Editing a nanobody against a Chitinophagaceae nucleotidyltransferase domain

The target is a nucleotidyltransferase domain-containing protein from Chitinophagaceae: MDNRVAQIAKEYKTNLQQIYGNELAELVLFGSHARGDYHEESDIDFAIVLHSPDTRASAELIKTSPLSSRLSIKYGVAISSLPVALHKKQTSMLGVYREIRKDGITI

The starting nanobody, numbered sequentially rather than by an antibody scheme: QVQLVESGGGLVRTGGSLRLSCAASGSSLGLLTVKWYRQAPGLQREWIATIYVSGSTKYASSVEGRFTGSRENEETVYLYLNNLEPEDTAVYYCEVLDFSTGENYWGQGTQVTVSS

The two are predicted to dock like this:
Amino acid sequence: MDNRVAQIAKEYKTNLQQIYGNELAELVLFGSHARGDYHEESDIDFAIVLHSPDTRASAELIKTSPLSSRLSIKYGVAISSLPVALHKKQTSMLGVYREIRKDGITI
Amino acid sequence: QVQLVESGGGLVRTGGSLRLSCAASGSSLGLLTVKWYRQAPGLQREWIATIYVSGSTKYASSVEGRFTGSRENEETVYLYLNNLEPEDTAVYYCEVLDFSTGENYWGQGTQVTVSS
Repeated sequence: MDNRVAQIAKEYKTNLQQIYGNELAELVLFGSHARGDYHEESDIDFAIVLHSPDTRASAELIKTSPLSSRLSIKYGVAISSLPVALHKKQTSMLGVYREIRKDGITI
Repeated sequence: QVQLVESGGGLVRTGGSLRLSCAASGSSLGLLTVKWYRQAPGLQREWIATIYVSGSTKYASSVEGRFTGSRENEETVYLYLNNLEPEDTAVYYCEVLDFSTGENYWGQGTQVTVSS
């Protein structure tokens, strides 16, 4: 993981903890930055893993977009976020969740 | 700019209850984490509660079990103060963090006085 991406991830997690408190189970870096096959224009992909079994991604993106937009502007990057219930992150057979389990880096 | 107003303070006897309110002028608190602090005379401001955007809550050990934070609507955050003691006498403040700017905002406070 690139040192700049590590800095962004730490700041993102600290602020997400202020949004979610104990509801934030994990923040997981995935995609090209987790695999190491990124290029300069690659998105920085995060899974926002929440304890609530009823997690609705659209509602959570509304809560977090002011933060992710500010950090994207601050660092000149594209932050892409995937809110997900912990049980889905652990058990879903959809390709994106299998990738997160296989290659994801917990922040 | 967010302007915060605390209200609901007053004089109450030991064992009594109050409901404090934190509201933002011209906007809602539904997407803002709200923290409550208090400052007793001669002491530093003490954190007492956080009501997260998610709806989860966290309390200082000094108030846990007696104070309850609540989001009952999108405009106002409440702090219910129960089983009040004279040591709870303080000015109570709310603080919000605006995640779009990274800036904190404070209210001017509401006085709570607990008499014997």

All structures and binding outcomes here are computed predictions, not measurements.

1. Is Y52L tolerated without a loss of predicted affinity? No, predicted affinity drops sharply against the starting design, our template until a candidate beats it. The binder's Y52, in CDR2, lies against target Q18, I19, Y20 and G21, where a helix ends and a loop begins. With leucine, the model cannot place the binder reliably. A branched side chain is probably a poor substitute for a flat ring along this stretch.

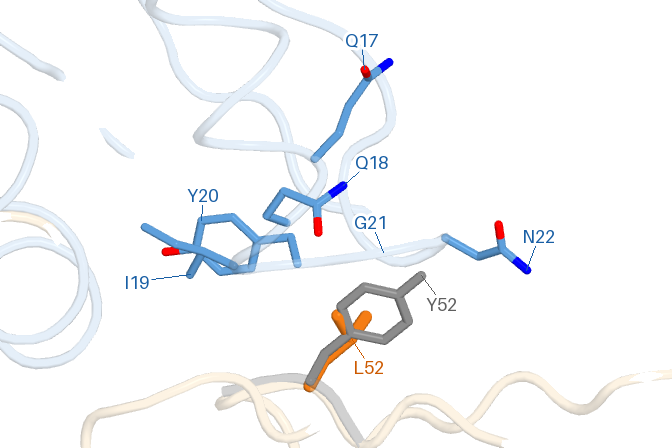
Y52L laid onto the template's pose near target Q18 to G21, with the old side chain gray, the new one orange and target residues blue. Each close-up shows one of several predicted models, with close polar atoms joined by dashes; a bond that most other predictions lack is treated as absent in the text.

2. Compared with the template, does the K35E candidate have better predicted binding? No, it declines steeply. The binder's K35, in CDR1, hydrogen-bonds to target Q18, and the glutamate version has no dependable binding pose. Lysine donates hydrogen bonds, while glutamate is shorter, oppositely charged and normally only an acceptor, so it probably cannot take over the job.

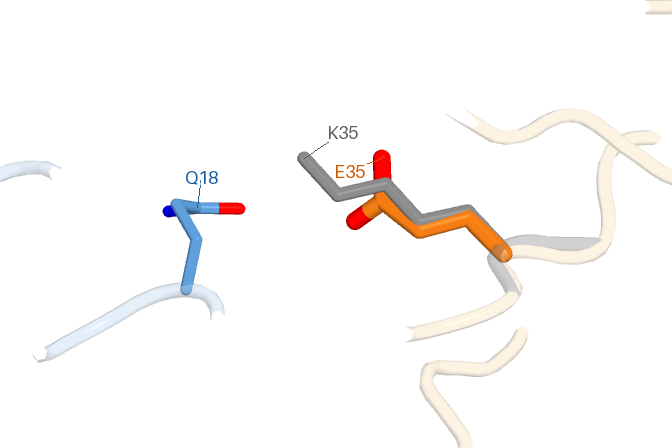
K35E laid onto the template's pose, with target Q18.

3. Is the predicted effect of Y52S with S100R positive, negative or null? Strongly negative. Serine removes the ring that covers target Q18 to G21. In CDR3, the binder's S100 only grazes target P66 and R70, and arginine there could bring two positive charges together. The candidate finds no convincing pose, and either edit could be responsible.

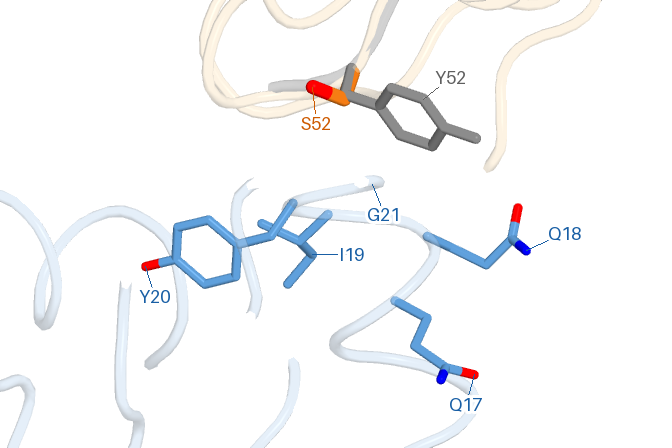
Y52S laid onto the template's pose, with target Q17 to G21.

4. What does S54G do to modelled binding strength? It decreases. The binder's S54, in CDR2, forms a backbone-to-backbone hydrogen bond with target I19, bonds to the backbone of Y20, and rests against Y20 and E23. With glycine, the pose becomes uncertain. Losing the hydroxyl and adding flexibility may unsettle a loop that has to line up with the target's backbone.

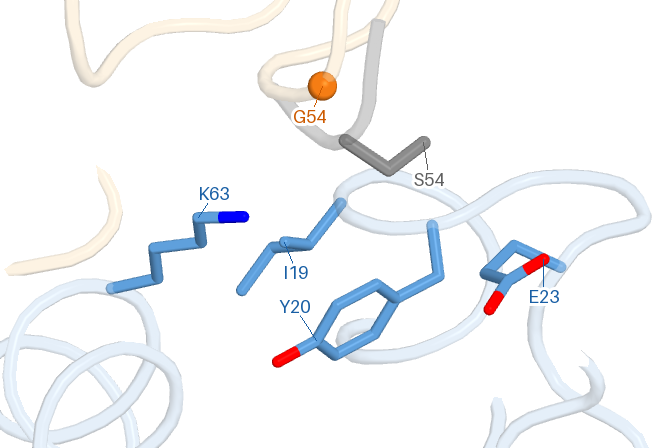
S54G beside target I19, Y20, E23 and K63.

5. Is predicted binding impaired by F99L? Yes, it is. The binder's F99, in CDR3, nestles against target Q18, I19 and L67, while its backbone hydrogen-bonds to R70. Leucine is also hydrophobic, yet gives no reliable pose. The larger ring probably fills this patch between helices more completely.

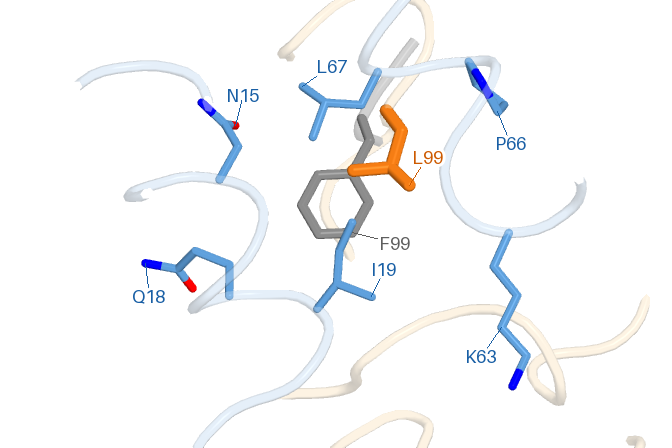
F99L among target residues including Q18, I19 and L67.

6. Is Y52F likely to strengthen binding? No, it is predicted to be about neutral, and the template keeps tyrosine. Phenylalanine covers the same target residues, Q18 to G21. Set beside the leucine result, this suggests that the ring does the work and the hydroxyl adds little.

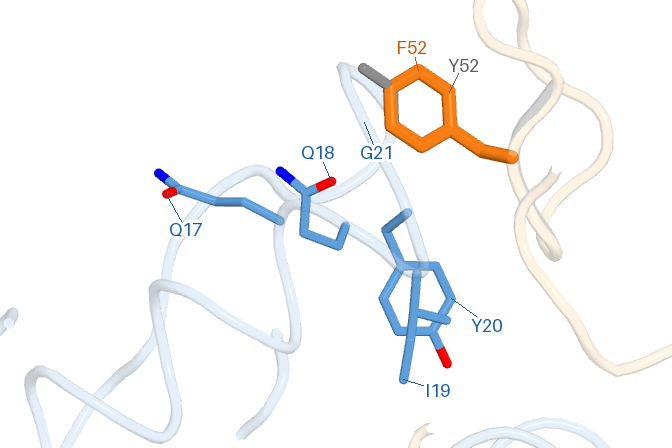
Y52F alongside target Q17 to G21.

7. Can the binder take Y52R and keep its predicted affinity? No, the predicted loss is large. The ring's packing on target Q18 to G21 gives way to an uncertain pose. Arginine has a flat tip, but it is charged and sits on a flexible chain, which probably suits this uncharged stretch poorly.

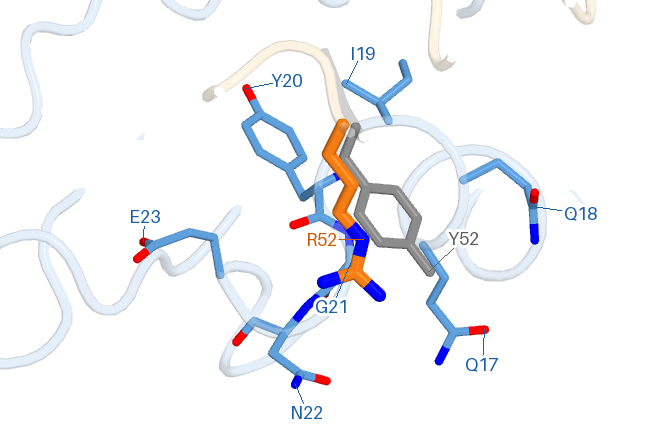
Y52R laid onto the template's pose, with target Q17 to E23.

8. Does the candidate carrying G30Y and S100A improve on the template's predicted binding? Yes, it does, and it becomes the template. Binder position 30, in CDR1, makes no lasting target contact as glycine or tyrosine, and A100 brushes target P66 and R70 just as serine did. The contacts don't explain the gain. Replacing glycine might steady CDR1, but neither edit can take the credit alone.

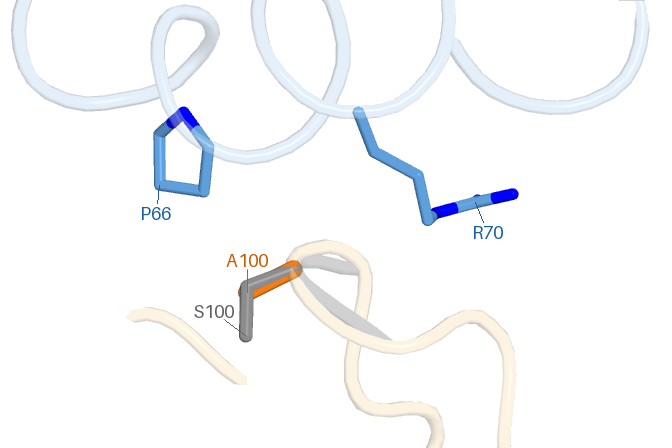
S100A near target P66 and R70.

9. Is the effect of K58D on computed affinity positive, negative or null? Positive, so D58 joins Y30 and A100 in the template. Neither lysine nor aspartate at this CDR2 position holds a steady contact with the target. Reversing the charge may alter longer-range electrostatics or the binder's own structure, but no direct contact accounts for the result.

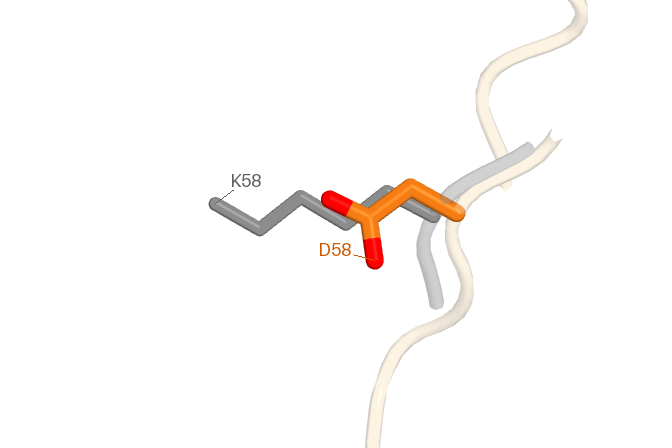
K58D, with no target residue close enough to draw.

10. How does V53I change predicted binding strength? It decreases, and valine stays. Both residues at this CDR2 position pair their backbone with target I19 and pack against I19 and K63. The binder's F99 even picks up a contact with target N15. Isoleucine's extra carbon may crowd a snug site, though the contacts alone don't show why it fares worse.

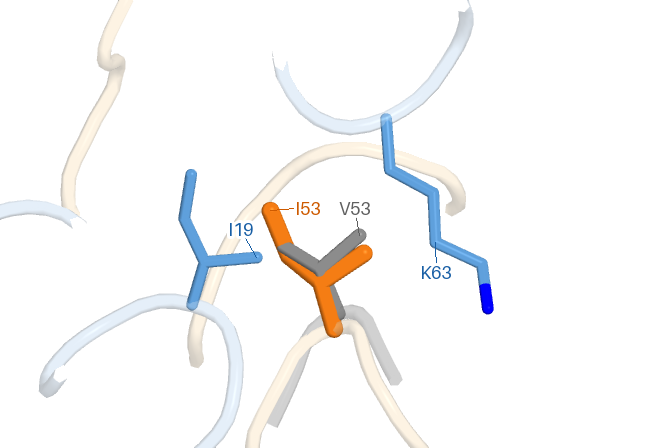
V53I next to target I19 and K63.

11. Do A100S and G102Y together impair predicted binding? Yes, severely. In the template's CDR3, A100 lightly touches target P66 and R70, and G102 skims R70. After the edits, the binder has no trustworthy pose. Earlier designs docked with serine at 100, so tyrosine is the likelier cause, perhaps through crowding or a changed loop shape, but it is not tested alone.

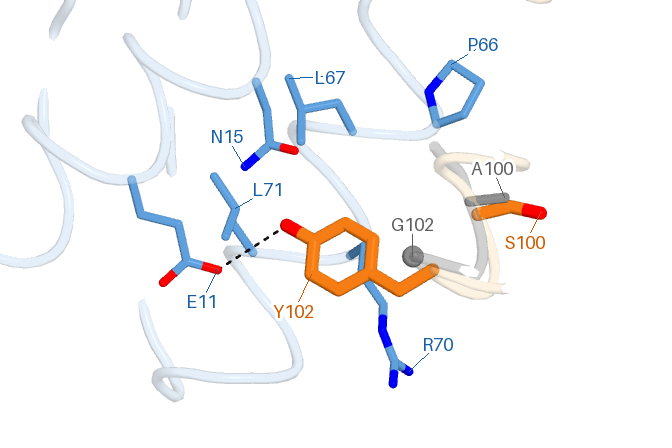
G102Y and A100S near target residues including P66, L67 and R70.

12. Are L97F and G102L likely to strengthen binding? No, they are predicted to weaken it greatly. The binder's L97, in CDR3, packs against target Q18, while G102 sits at the edge of R70. Both edits add bulk, and the model no longer settles on a pose. Either could overfill the space between CDR3 and the target.

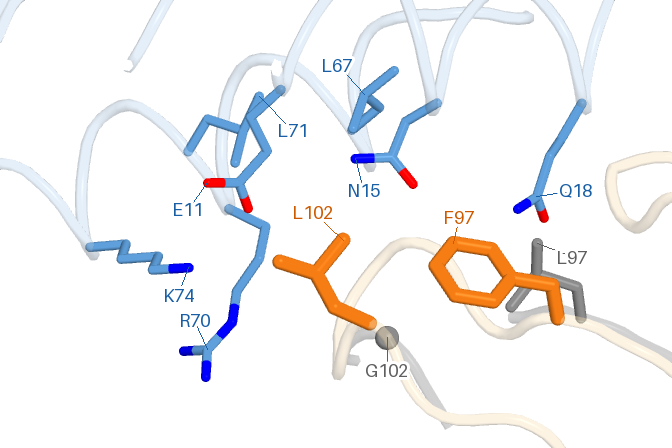
G102L and L97F near target residues including N15, Q18 and R70.

13. Is the pair L31F and G102Y tolerated without a loss of modelled affinity? No, modelled affinity falls a long way. The binder's L31, in CDR1, leans on target K63, and G102 just reaches R70. With rings at both positions, the placement is unreliable. Every candidate that replaces G102 fares badly, which suggests the loop needs glycine's small size or flexibility, although each also carries another edit.

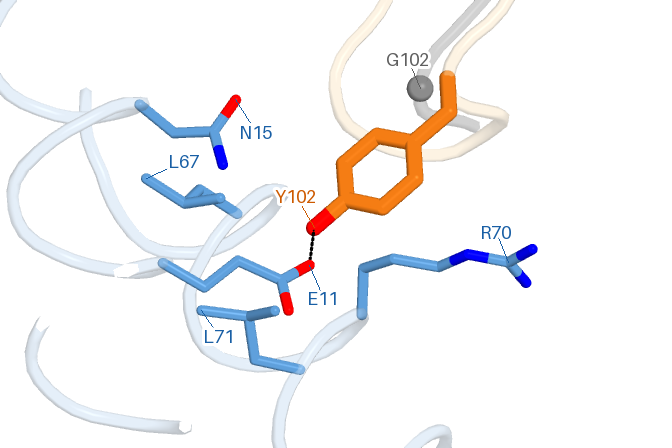
G102Y near target residues including N15, L67 and R70.

14. Next to the template, does the L32M candidate show better predicted binding? Yes, much better, and M32 is carried forward. Neither residue at this CDR1 position keeps a contact with the target, so any explanation is indirect. Methionine's flexible, unbranched chain may fit better within the binder and help position its neighbour T33, which hydrogen-bonds to the backbone of target Q18.

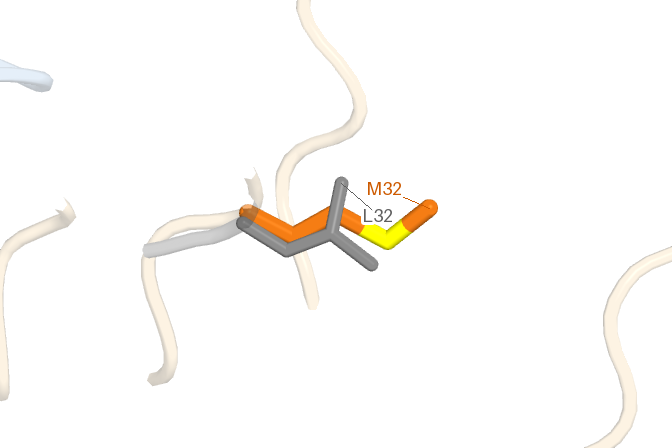
L32M, with no target residue near enough to be shown.

15. On this updated template, is the predicted effect of Y52F positive, negative or null? Essentially null, so tyrosine stays. Phenylalanine again lies along target Q18 to G21. The same result in a second background supports the idea that either ring will serve.

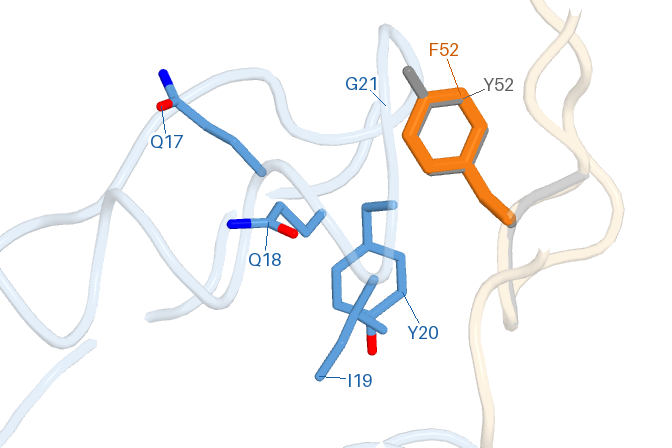
Y52F against target Q17 to G21.

16. What impact does D58L have on computed binding strength? Little or none, and the template keeps D58. Aspartate now brushes target N22, whereas leucine makes no steady contact. Since an uncharged residue does about as well, the earlier gain from K58D may owe more to removing lysine than to adding a negative charge.

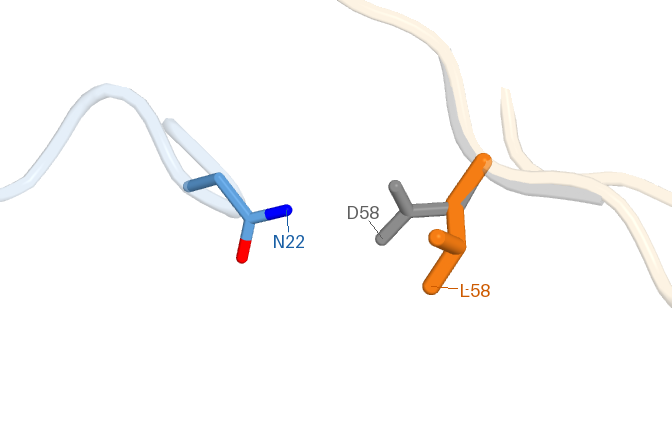
D58L near target N22.

17. Is predicted binding impaired by F99G? Yes, heavily. Glycine removes the whole side chain that packs on target Q18, I19 and L67, and no reliable pose remains. Its backbone could in principle still bond to R70, but the ring is probably what holds it in place. The fall is larger than with leucine on the earlier template, consistent with a site that needs filling.

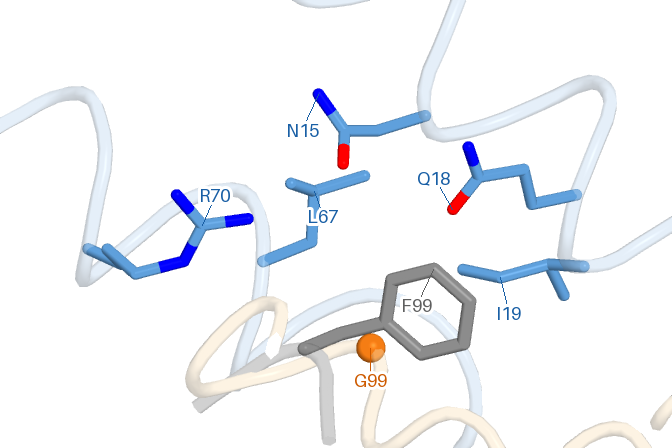
F99G facing target N15, Q18, I19, L67 and R70.

The best design overall is candidate 14, which carries G30Y, L32M, K58D and S100A. It has a confidently modelled interface and is predicted to bind far better than the starting nanobody.

Its sequence is: QVQLVESGGGLVRTGGSLRLSCAASGSSLYLMTVKWYRQAPGLQREWIATIYVSGSTDYASSVEGRFTGSRENEETVYLYLNNLEPEDTAVYYCEVLDFATGENYWGQGTQVTVSS

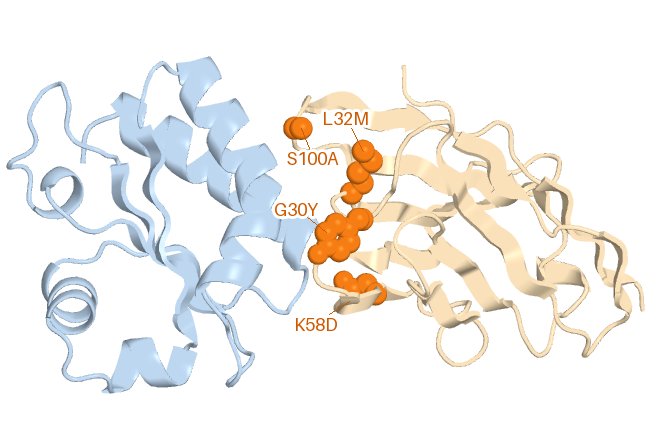
The final complex, with the target pale blue, the binder pale orange and the side chains that differ from the start as orange spheres.

So what does this target want from a binder? The predictions favor a close fit around the helix end at target Q18 to G21, extending to K63, L67 and R70. Target Q18 is the hub: it hydrogen-bonds with the binder's T33 and K35, and the binder's Y52, L97 and F99 pack against it. The binder's V53 and S54 pair with the backbone of target I19.

The favored binder side chains are an aromatic ring at 52, either tyrosine or phenylalanine, and phenylalanine at 99. Lysine is preferred to glutamate at 35, valine to isoleucine at 53, and serine to glycine at 54. The predictions argue against giving up either ring or reversing the charge at 35. They also discourage replacing G102 and, more tentatively, adding bulk at 31, 97 or 100, though those edits appear only in pairs.

All the predicted gains come from binder positions with little or no target contact: methionine at 32, aspartate at 58 (where leucine does about as well), and Y30 together with A100. For this binder, the predictions favor keeping the central contacts and adjusting the residues around them.